Scientist: The target is the PqqA binding protein from Alphaproteobacteria, or possibly one domain of it: MRCALVPARRALLCLCVAGHDPAGRLRAGNRRVTTESAVPAFRRGAKFRFDAVRDAWVLLAPEKLFMPDEIAVEILKLIDGTRSIDAIVDDLAARFEAPRDMIATDVVAALEDLATRGTLTLAEPS

The starting design is a 75-residue minibinder: QPKSGYSFIDIYEYYIEYGLGEEAKKELEKFFSDEEKKLLEEMLDIFENYDLEDDAFWDKAFEIGDKLNALRAAQ

Predicted starting complex, target first:
């Protein structure tokens, strides 16, 4: 019964943070460079919430649904529209036994990917 | 945690996959009781009539989903 209501999983976009994306690295003189001072915020029409039926966090967007992996979930939980990437990385570094620079690389890559997908913005503080 | 069948997420996933033409609605309704169908119709009305970029869309849809979950838990 429930399987007949769950369409094939081709439309479910899964957010996997398996590697790094060097396109997100800082470059001198490049205006599109993401820095740790940027402040992520969810865009209008995007919602991050826990679904008790699936026992999983989901990121909802217009005509899209994302199933973030465990690392992405922890990053997304820290997005409040006021906390900088630097603060997010510091929080995760205090909780995970991995080098801060590795955490920073993964966080920036994940946030840039989600921003590219239209789910959040990355704004420099004024 | 409740294990009571379909959540809002399952219905939304169906909607983004198949849309809400008359045939798609008929197929979806087969998996809901007569009591549940009223709430389902309310949710589908939200999907059809509210702008997905409007925060009211999610607020209204989640409210109906919570009612649906409560109805199932009472059985």
């Amino acid at each position: 019964m429930r399987c007949a209501l769950v369409p094939a999983r081709r439309a479910l976009l899964c957010l996997c943070v398996a590697g790094h994306d060097p396109a997100g690295r800082l470059r001198a003189g490049n205006r599109r460079v993401t820095t740790e001072s940027a402040v992520p915020a969810f865009r209008r029409g995007a919602k991050f919430r826990f679904d008790a039926v699936r026992d999983a966090w989901v990121l909802l967007a217009p005509e899209k649904l994302f199933m973030p992996d465990e690392i992405a979930v922890e990053i997304l939980k820290l997005i409040d529209g006021t906390r900088s990437i630097d603060a997010i990385v510091d929080d995760l570094a205090a909780r995970f036994e991995a080098p801060r620079d590795m955490i920073a690389t993964d966080v920036v890559a994940a946030l840039e990917d989600l921003a590219t997908r239209g789910t959040l913005t990355l704004a420099e503080p004024s | 945690q409740p294990k009571s069948g379909y959540s809002f997420i399952d219905i939304y996933e169906y909607y983004i996959e198949y849309g809400l033409g008359e045939e798609a609605k008929k197929e979806l309704e087969k998996f809901f009781s007569d009591e549940e169908k009223k709430l389902l119709e309310e949710m589908l009305d939200i999907f059809e009539n509210y702008d997905l970029e409007d925060d009211a869309f999610w607020d209204k849809a989640f409210e109906i989903g919570d009612k649906l979950n409560a109805l199932r838990a009472a059985q």

What is the site like?

Colleague: The target's strands present hydrophobic Val58, Leu60, Ala61 and Leu65 among charged Lys47, Arg49, Asp51 and Lys64. Its loops add Arg44, Gly45, Val53, Arg54, Pro62 and Glu63. All structures here are computed, and the effects on binding are predicted from them, not measured. The starting design has no reliable placement on the target.

Scientist: What does p.Glu53Tyr do, in a binder loop?

Colleague: It is predicted to improve binding, and becomes the baseline. The binder now takes a defined position, with its Tyr53 making a backbone hydrogen bond to target Arg44 and resting against target Pro62. An aromatic ring probably suits proline's nonpolar surface better than a carboxylate does.

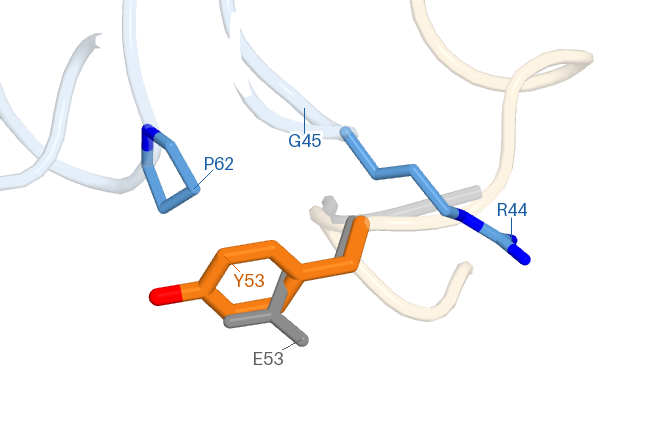
The p.Glu53Tyr swap beside target Arg44, Gly45 and Pro62, with the old side chain gray, the new one orange and target residues blue. Dashes in these pictures mark polar contacts in a single prediction; a bond that most other predictions lack is treated as absent in the text.

Scientist: And p.Lys3Gly/p.Glu17Met/p.Asp59Ile/p.Asn69Tyr, spread over a loop and helices 1 and 4?

Colleague: That mutant is far less likely to bind, by the model. In the baseline, binder Lys3 and Glu17 make no lasting contact, while Asp59 and Asn69 only graze target Lys47 and Val53, respectively. Such marginal contacts don't explain why the mutant can no longer be placed reliably.

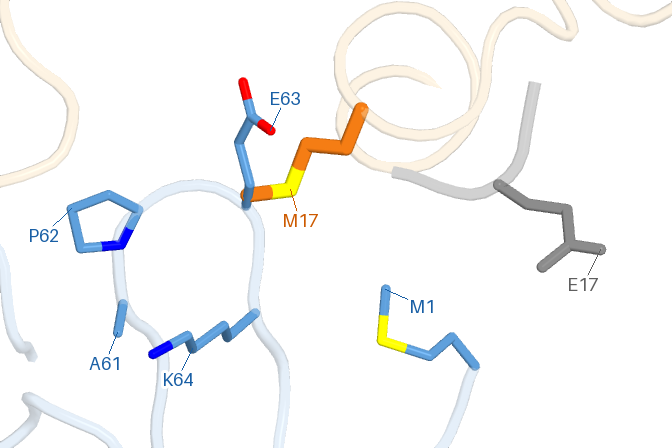
The p.Glu17Met swap, overlaid on the earlier pose, near target Ala61, Pro62, Glu63 and Lys64.

Scientist: What about p.Tyr53Phe/p.Asp55Pro/p.Trp58Phe/p.Phe62Glu, in helix 4 and the loop before it?

Colleague: It is predicted to impair binding severely, leaving no clear pose. Binder Trp58 ordinarily lies against target Gly45, Lys47, Leu60 and Ala61 and hydrogen-bonds to the Gly45 backbone, which a phenylalanine ring cannot do. Binder Phe62 covers target Lys47, Arg49 and Leu60, so glutamate would bring charge beside that leucine. Either loss could matter, but no swap is isolated.

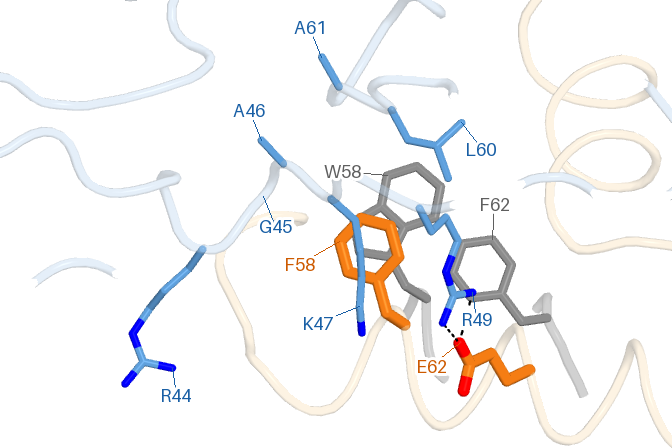
The p.Trp58Phe/p.Phe62Glu swaps with target Gly45, Lys47, Arg49, Leu60 and Ala61.

Scientist: How does p.Tyr6Met/p.Tyr12Trp/p.Trp58Leu/p.Phe62Asp fare?

Colleague: By the model, it is much less likely to bind, and its placement is uncertain. Besides both helix 4 rings, it replaces binder Tyr12 in helix 1, which sits on target Leu60 and hydrogen-bonds to the backbone of Ala61 and Glu63. The binder's loop residue Tyr6 merely brushes target Val53, so I suspect the other three swaps, without being able to separate them.

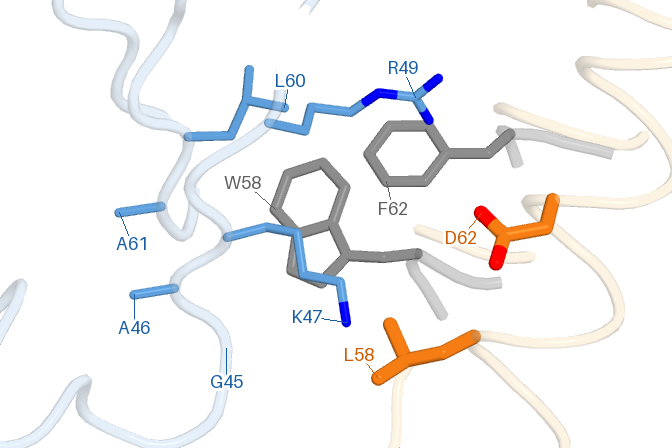
The p.Trp58Leu/p.Phe62Asp swaps, overlaid on the earlier pose, with target Gly45, Lys47, Arg49 and Leu60.

Scientist: What happens with p.Ser7Val, in the loop before helix 1?

Colleague: It is predicted to impair binding greatly. Binder Ser7 hydrogen-bonds to target Asp51 and touches Val53, whereas the valine mutant has no dependable pose. The missing hydroxyl is one possible cause, but a branched side chain may simply be too bulky for this loop.

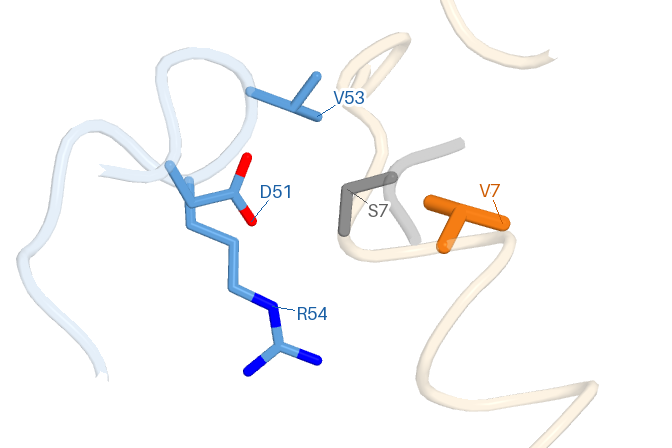
The p.Ser7Val swap, superposed on the earlier pose, near target Asp51, Val53 and Arg54.

Scientist: And p.Glu13Tyr, within helix 1?

Colleague: The model makes that mutant less likely to bind. Binder Glu13 forms a salt bridge with target Arg54, and with tyrosine the binder's position becomes unclear. A neutral ring cannot replace the charge pairing, which plausibly accounts for the loss.

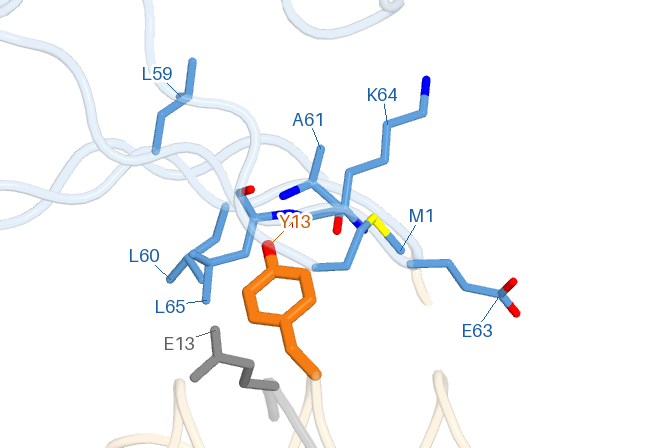
The p.Glu13Tyr swap, overlaid on the earlier pose, with target Leu60, Glu63, Lys64 and Leu65.

Scientist: A turn further along, what does p.Ile16Tyr do?

Colleague: It is predicted to impair binding sharply. Binder Ile16 nestles against target Glu63 and Lys64, presumably along the nonpolar stretches of those residues. The mutant finds no convincing placement, perhaps because the long, rigid ring doesn't fit where isoleucine does.

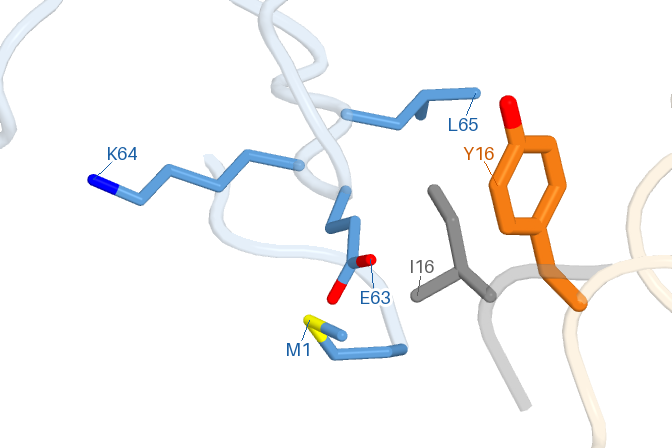
The p.Ile16Tyr swap, set on the earlier pose, beside target Glu63, Lys64 and Leu65.

Scientist: What about p.Leu52Pro, in the loop next to binder Tyr53?

Colleague: This mutant is far more likely to bind, by the model, and becomes the baseline. Proline lies against target Pro62 just as leucine does, but the pose shifts. Binder Asp55 gains a salt bridge to target Lys47, while binder Ser7 loses its hydrogen bond to target Asp51 and binder Ile9 leaves target Leu65. Proline restricts the backbone, so it may hold the loop in a favorable shape. The Ser7 hydrogen bond appears dispensable in this pose.

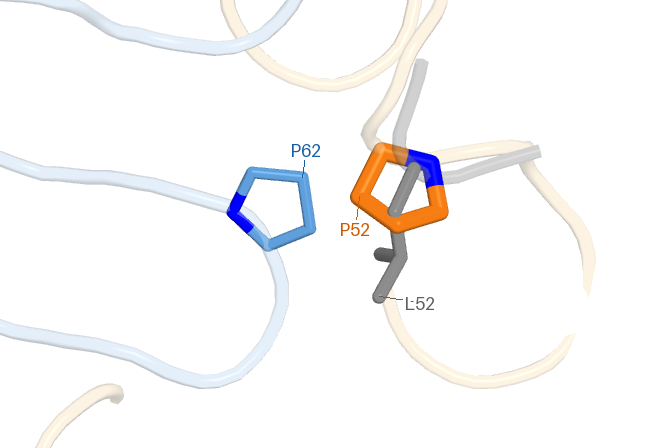
The p.Leu52Pro swap at target Pro62, with the old binder overlaid on the new pose.

Scientist: With that proline in place, how does p.Tyr53Asp fare?

Colleague: It is predicted to impair binding heavily. The backbone hydrogen bond to target Arg44 survives, but this residue's contact with target Pro62 goes. Both acidic residues tried here do worse than tyrosine, which suggests that the ring's packing matters beyond the backbone bond.

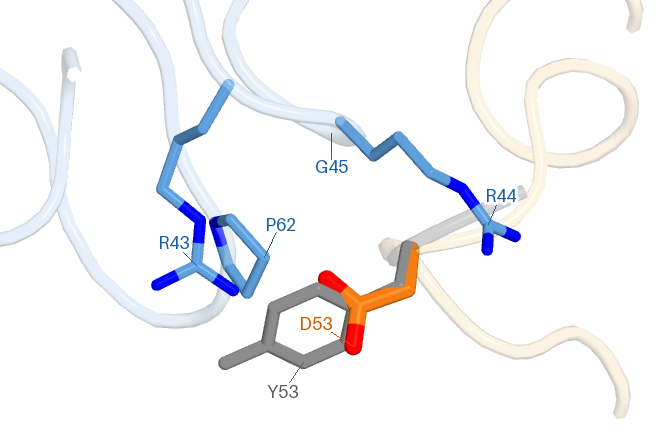
The p.Tyr53Asp swap with target Arg43, Arg44, Gly45 and Pro62.

Scientist: And p.Trp58Met alone, in helix 4?

Colleague: Binding becomes much less likely, by the model, and no trustworthy pose remains. Methionine is hydrophobic, but lacks both the broad face that spans target Gly45, Lys47, Leu60 and Ala61 and the ring NH that can bond to the Gly45 backbone. This swap isolates binder Trp58 as important, though it doesn't distinguish those two roles.

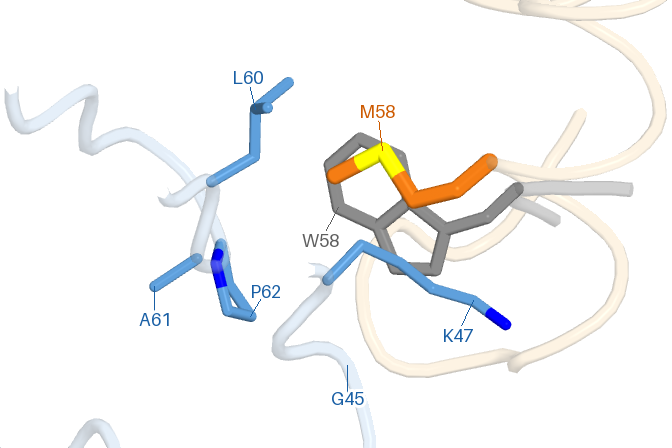
The p.Trp58Met swap among target Gly45, Lys47, Leu60, Ala61 and Pro62.

Scientist: What comes of p.Pro2Asn/p.Gly5Ala/p.Leu28Phe/p.Phe62Pro?

Colleague: The combination is predicted to impair binding severely, with no settled placement. In the binder's opening loop, Pro2 has no stable contact and Gly5 skims target Val53, while binder Leu28 in helix 2 meets target Leu5. Proline at 62 removes the ring from target Lys47, Arg49 and Leu60 and could distort helix 4. That makes it a likely culprit, though an unproven one.

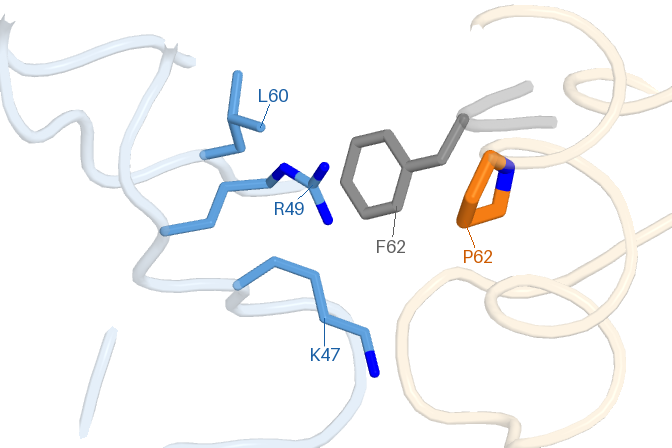
The p.Phe62Pro swap, overlaid on the earlier pose, with target Lys47, Arg49 and Leu60.

Scientist: What does p.Tyr14His do, in helix 1?

Colleague: Predicted binding is essentially unchanged, so the baseline keeps tyrosine. Histidine gives up the contact with target Leu5, while binder Ile9 regains target Leu65. Either the changes offset each other or neither counts for much.

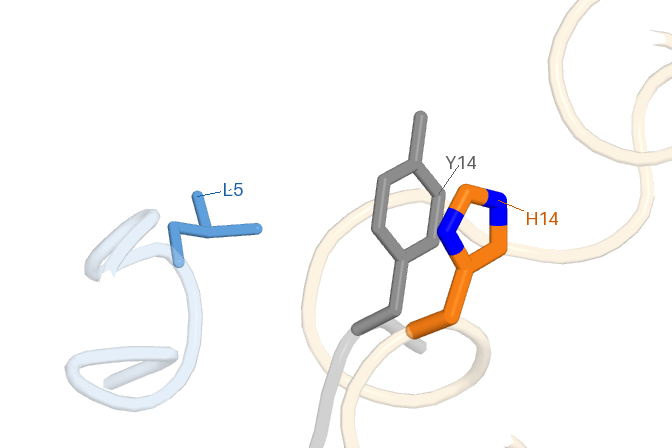
The p.Tyr14His swap with target Leu5.

Scientist: And p.Lys3Tyr, in the opening loop?

Colleague: It is about as likely to bind as the baseline, by the model, and isn't carried forward. Neither side chain holds a contact with the target, which probably explains why trading a charge for a ring matters so little.

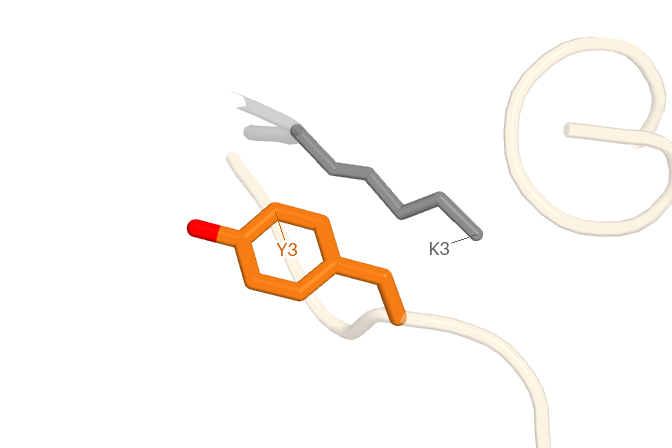
The p.Lys3Tyr swap, with the old binder overlaid on the new pose.

Scientist: How about p.Ile9Ala/p.Glu13Ala/p.Ile16Val/p.Phe62Val, across helices 1 and 4?

Colleague: That is predicted to impair binding greatly, and the pose becomes unreliable. Binder Ile9 normally fits against target Asp51, Arg54, Val58 and Leu60. The mutant trims it, removes the Glu13 salt bridge to target Arg54, and shrinks the binder's packing residues at 16 and 62. The combined loss of surface and charge pairing may be responsible, but the individual costs are unknown.

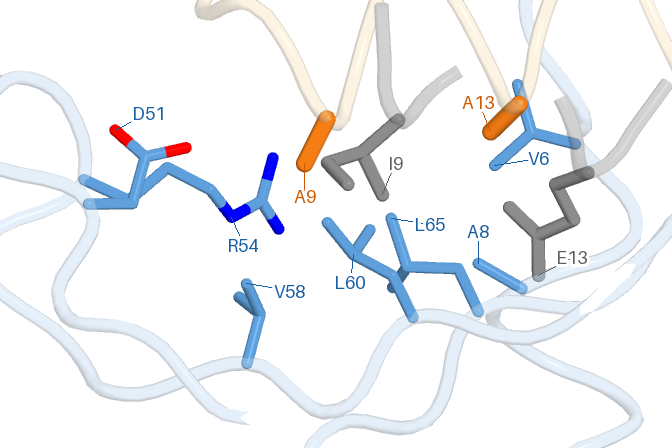
The p.Ile9Ala/p.Glu13Ala swaps with target Asp51, Arg54, Val58, Leu60 and Leu65.

Scientist: And p.Ser7Gly/p.Ile9Val/p.Glu17Lys/p.Gly21Ser, in and around helix 1?

Colleague: It is more likely to bind, by the model, and all four swaps enter the baseline. The pose shifts, with binder Val9 keeping target Asp51, Arg54 and Val58 but exchanging Leu60 for Leu65. Binder Gly7 only grazes target Val53, which serine packs against, and binder positions 17 and 21 have no persistent contact before or after. Smaller residues at 7 and 9 might let the helix settle differently, but no single swap can take the credit.

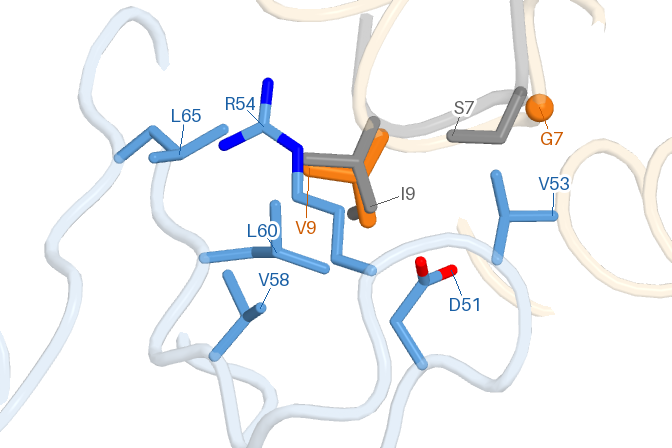
The p.Ser7Gly/p.Ile9Val swaps with target Asp51, Val53, Arg54, Val58, Leu60 and Leu65.

Scientist: From there, what does p.Val9Tyr do?

Colleague: It is predicted to impair binding strongly. Tyrosine keeps target Val58 and Leu65 and reaches Leu60 and Met67, and binder Ile16 also picks up target Leu65. However, position 9 loses target Asp51 and Arg54. The ring seems too large for the spot that valine or isoleucine occupies, and new contacts elsewhere apparently don't compensate.

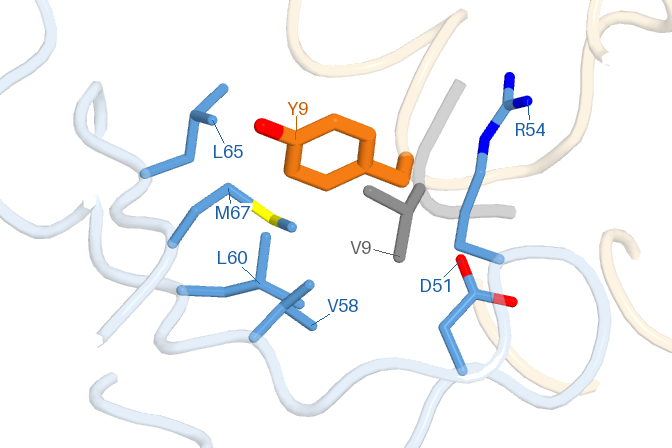
The p.Val9Tyr swap with target Asp51, Arg54, Val58, Leu60, Leu65 and Met67.

Scientist: What about p.Gly7Phe, in the loop leading into that helix?

Colleague: By the model, this mutant is far less likely to bind. Glycine's glancing contact with target Val53 gives way to an uncertain pose. Serine and glycine are both accommodated here, while valine and phenylalanine are not, so the position probably needs a small residue.

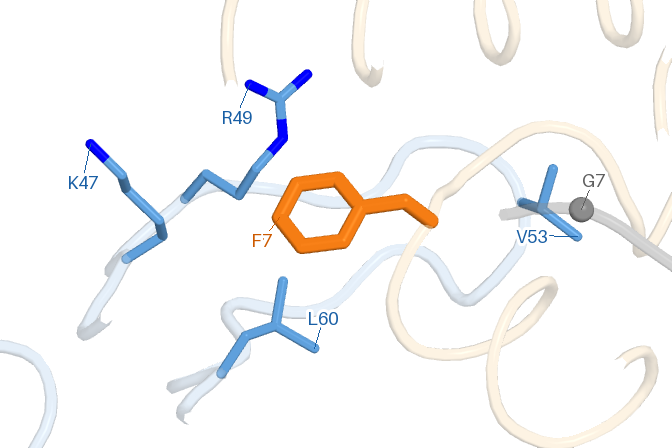
The p.Gly7Phe swap, superposed on the earlier pose, near target Lys47, Arg49, Val53 and Leu60.

Scientist: Which design comes out best overall?

Colleague: The one carrying p.Ser7Gly/p.Ile9Val/p.Glu17Lys/p.Gly21Ser/p.Leu52Pro/p.Glu53Tyr. It has a confidently modelled interface and is predicted to be far more likely to bind than the start. Its sequence is: QPKSGYGFVDIYEYYIKYGLSEEAKKELEKFFSDEEKKLLEEMLDIFENYDPYDDAFWDKAFEIGDKLNALRAAQ

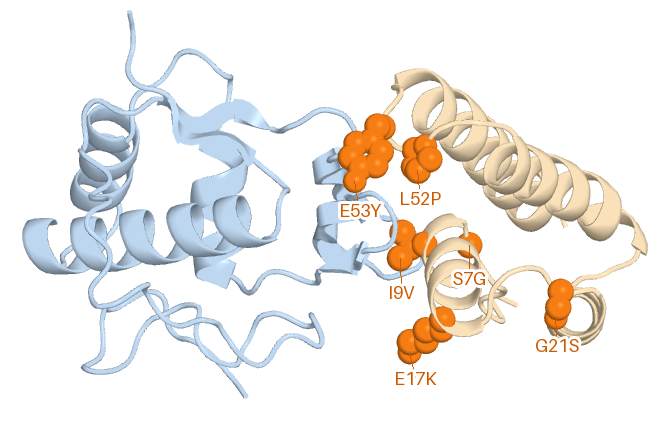
The whole final complex, with the target pale blue, the binder pale orange and side chains that differ from the start as orange spheres.

Scientist: So what does this target want from a binder?

Colleague: The predictions favor aromatic side chains around target Leu60, supplied by binder Phe8, Tyr12, Trp58 and Phe62. Tyr12 and Trp58 also hydrogen-bond to the target's backbone, though of these four only Trp58 is tested alone. At target Pro62, they favor a binder loop with proline at 52 and tyrosine at 53. Acidic residues complement the site's positive charges, with binder Asp10 and Glu13 pairing with target Arg54, and binder Asp55 with target Lys47.

Elsewhere on the binder, they favor modest size: a small residue at 7, valine or isoleucine at 9, and isoleucine at 16. They argue against bulk at 7, tyrosine at 9, 13 or 16, an acid at 53, and giving up the tryptophan at 58.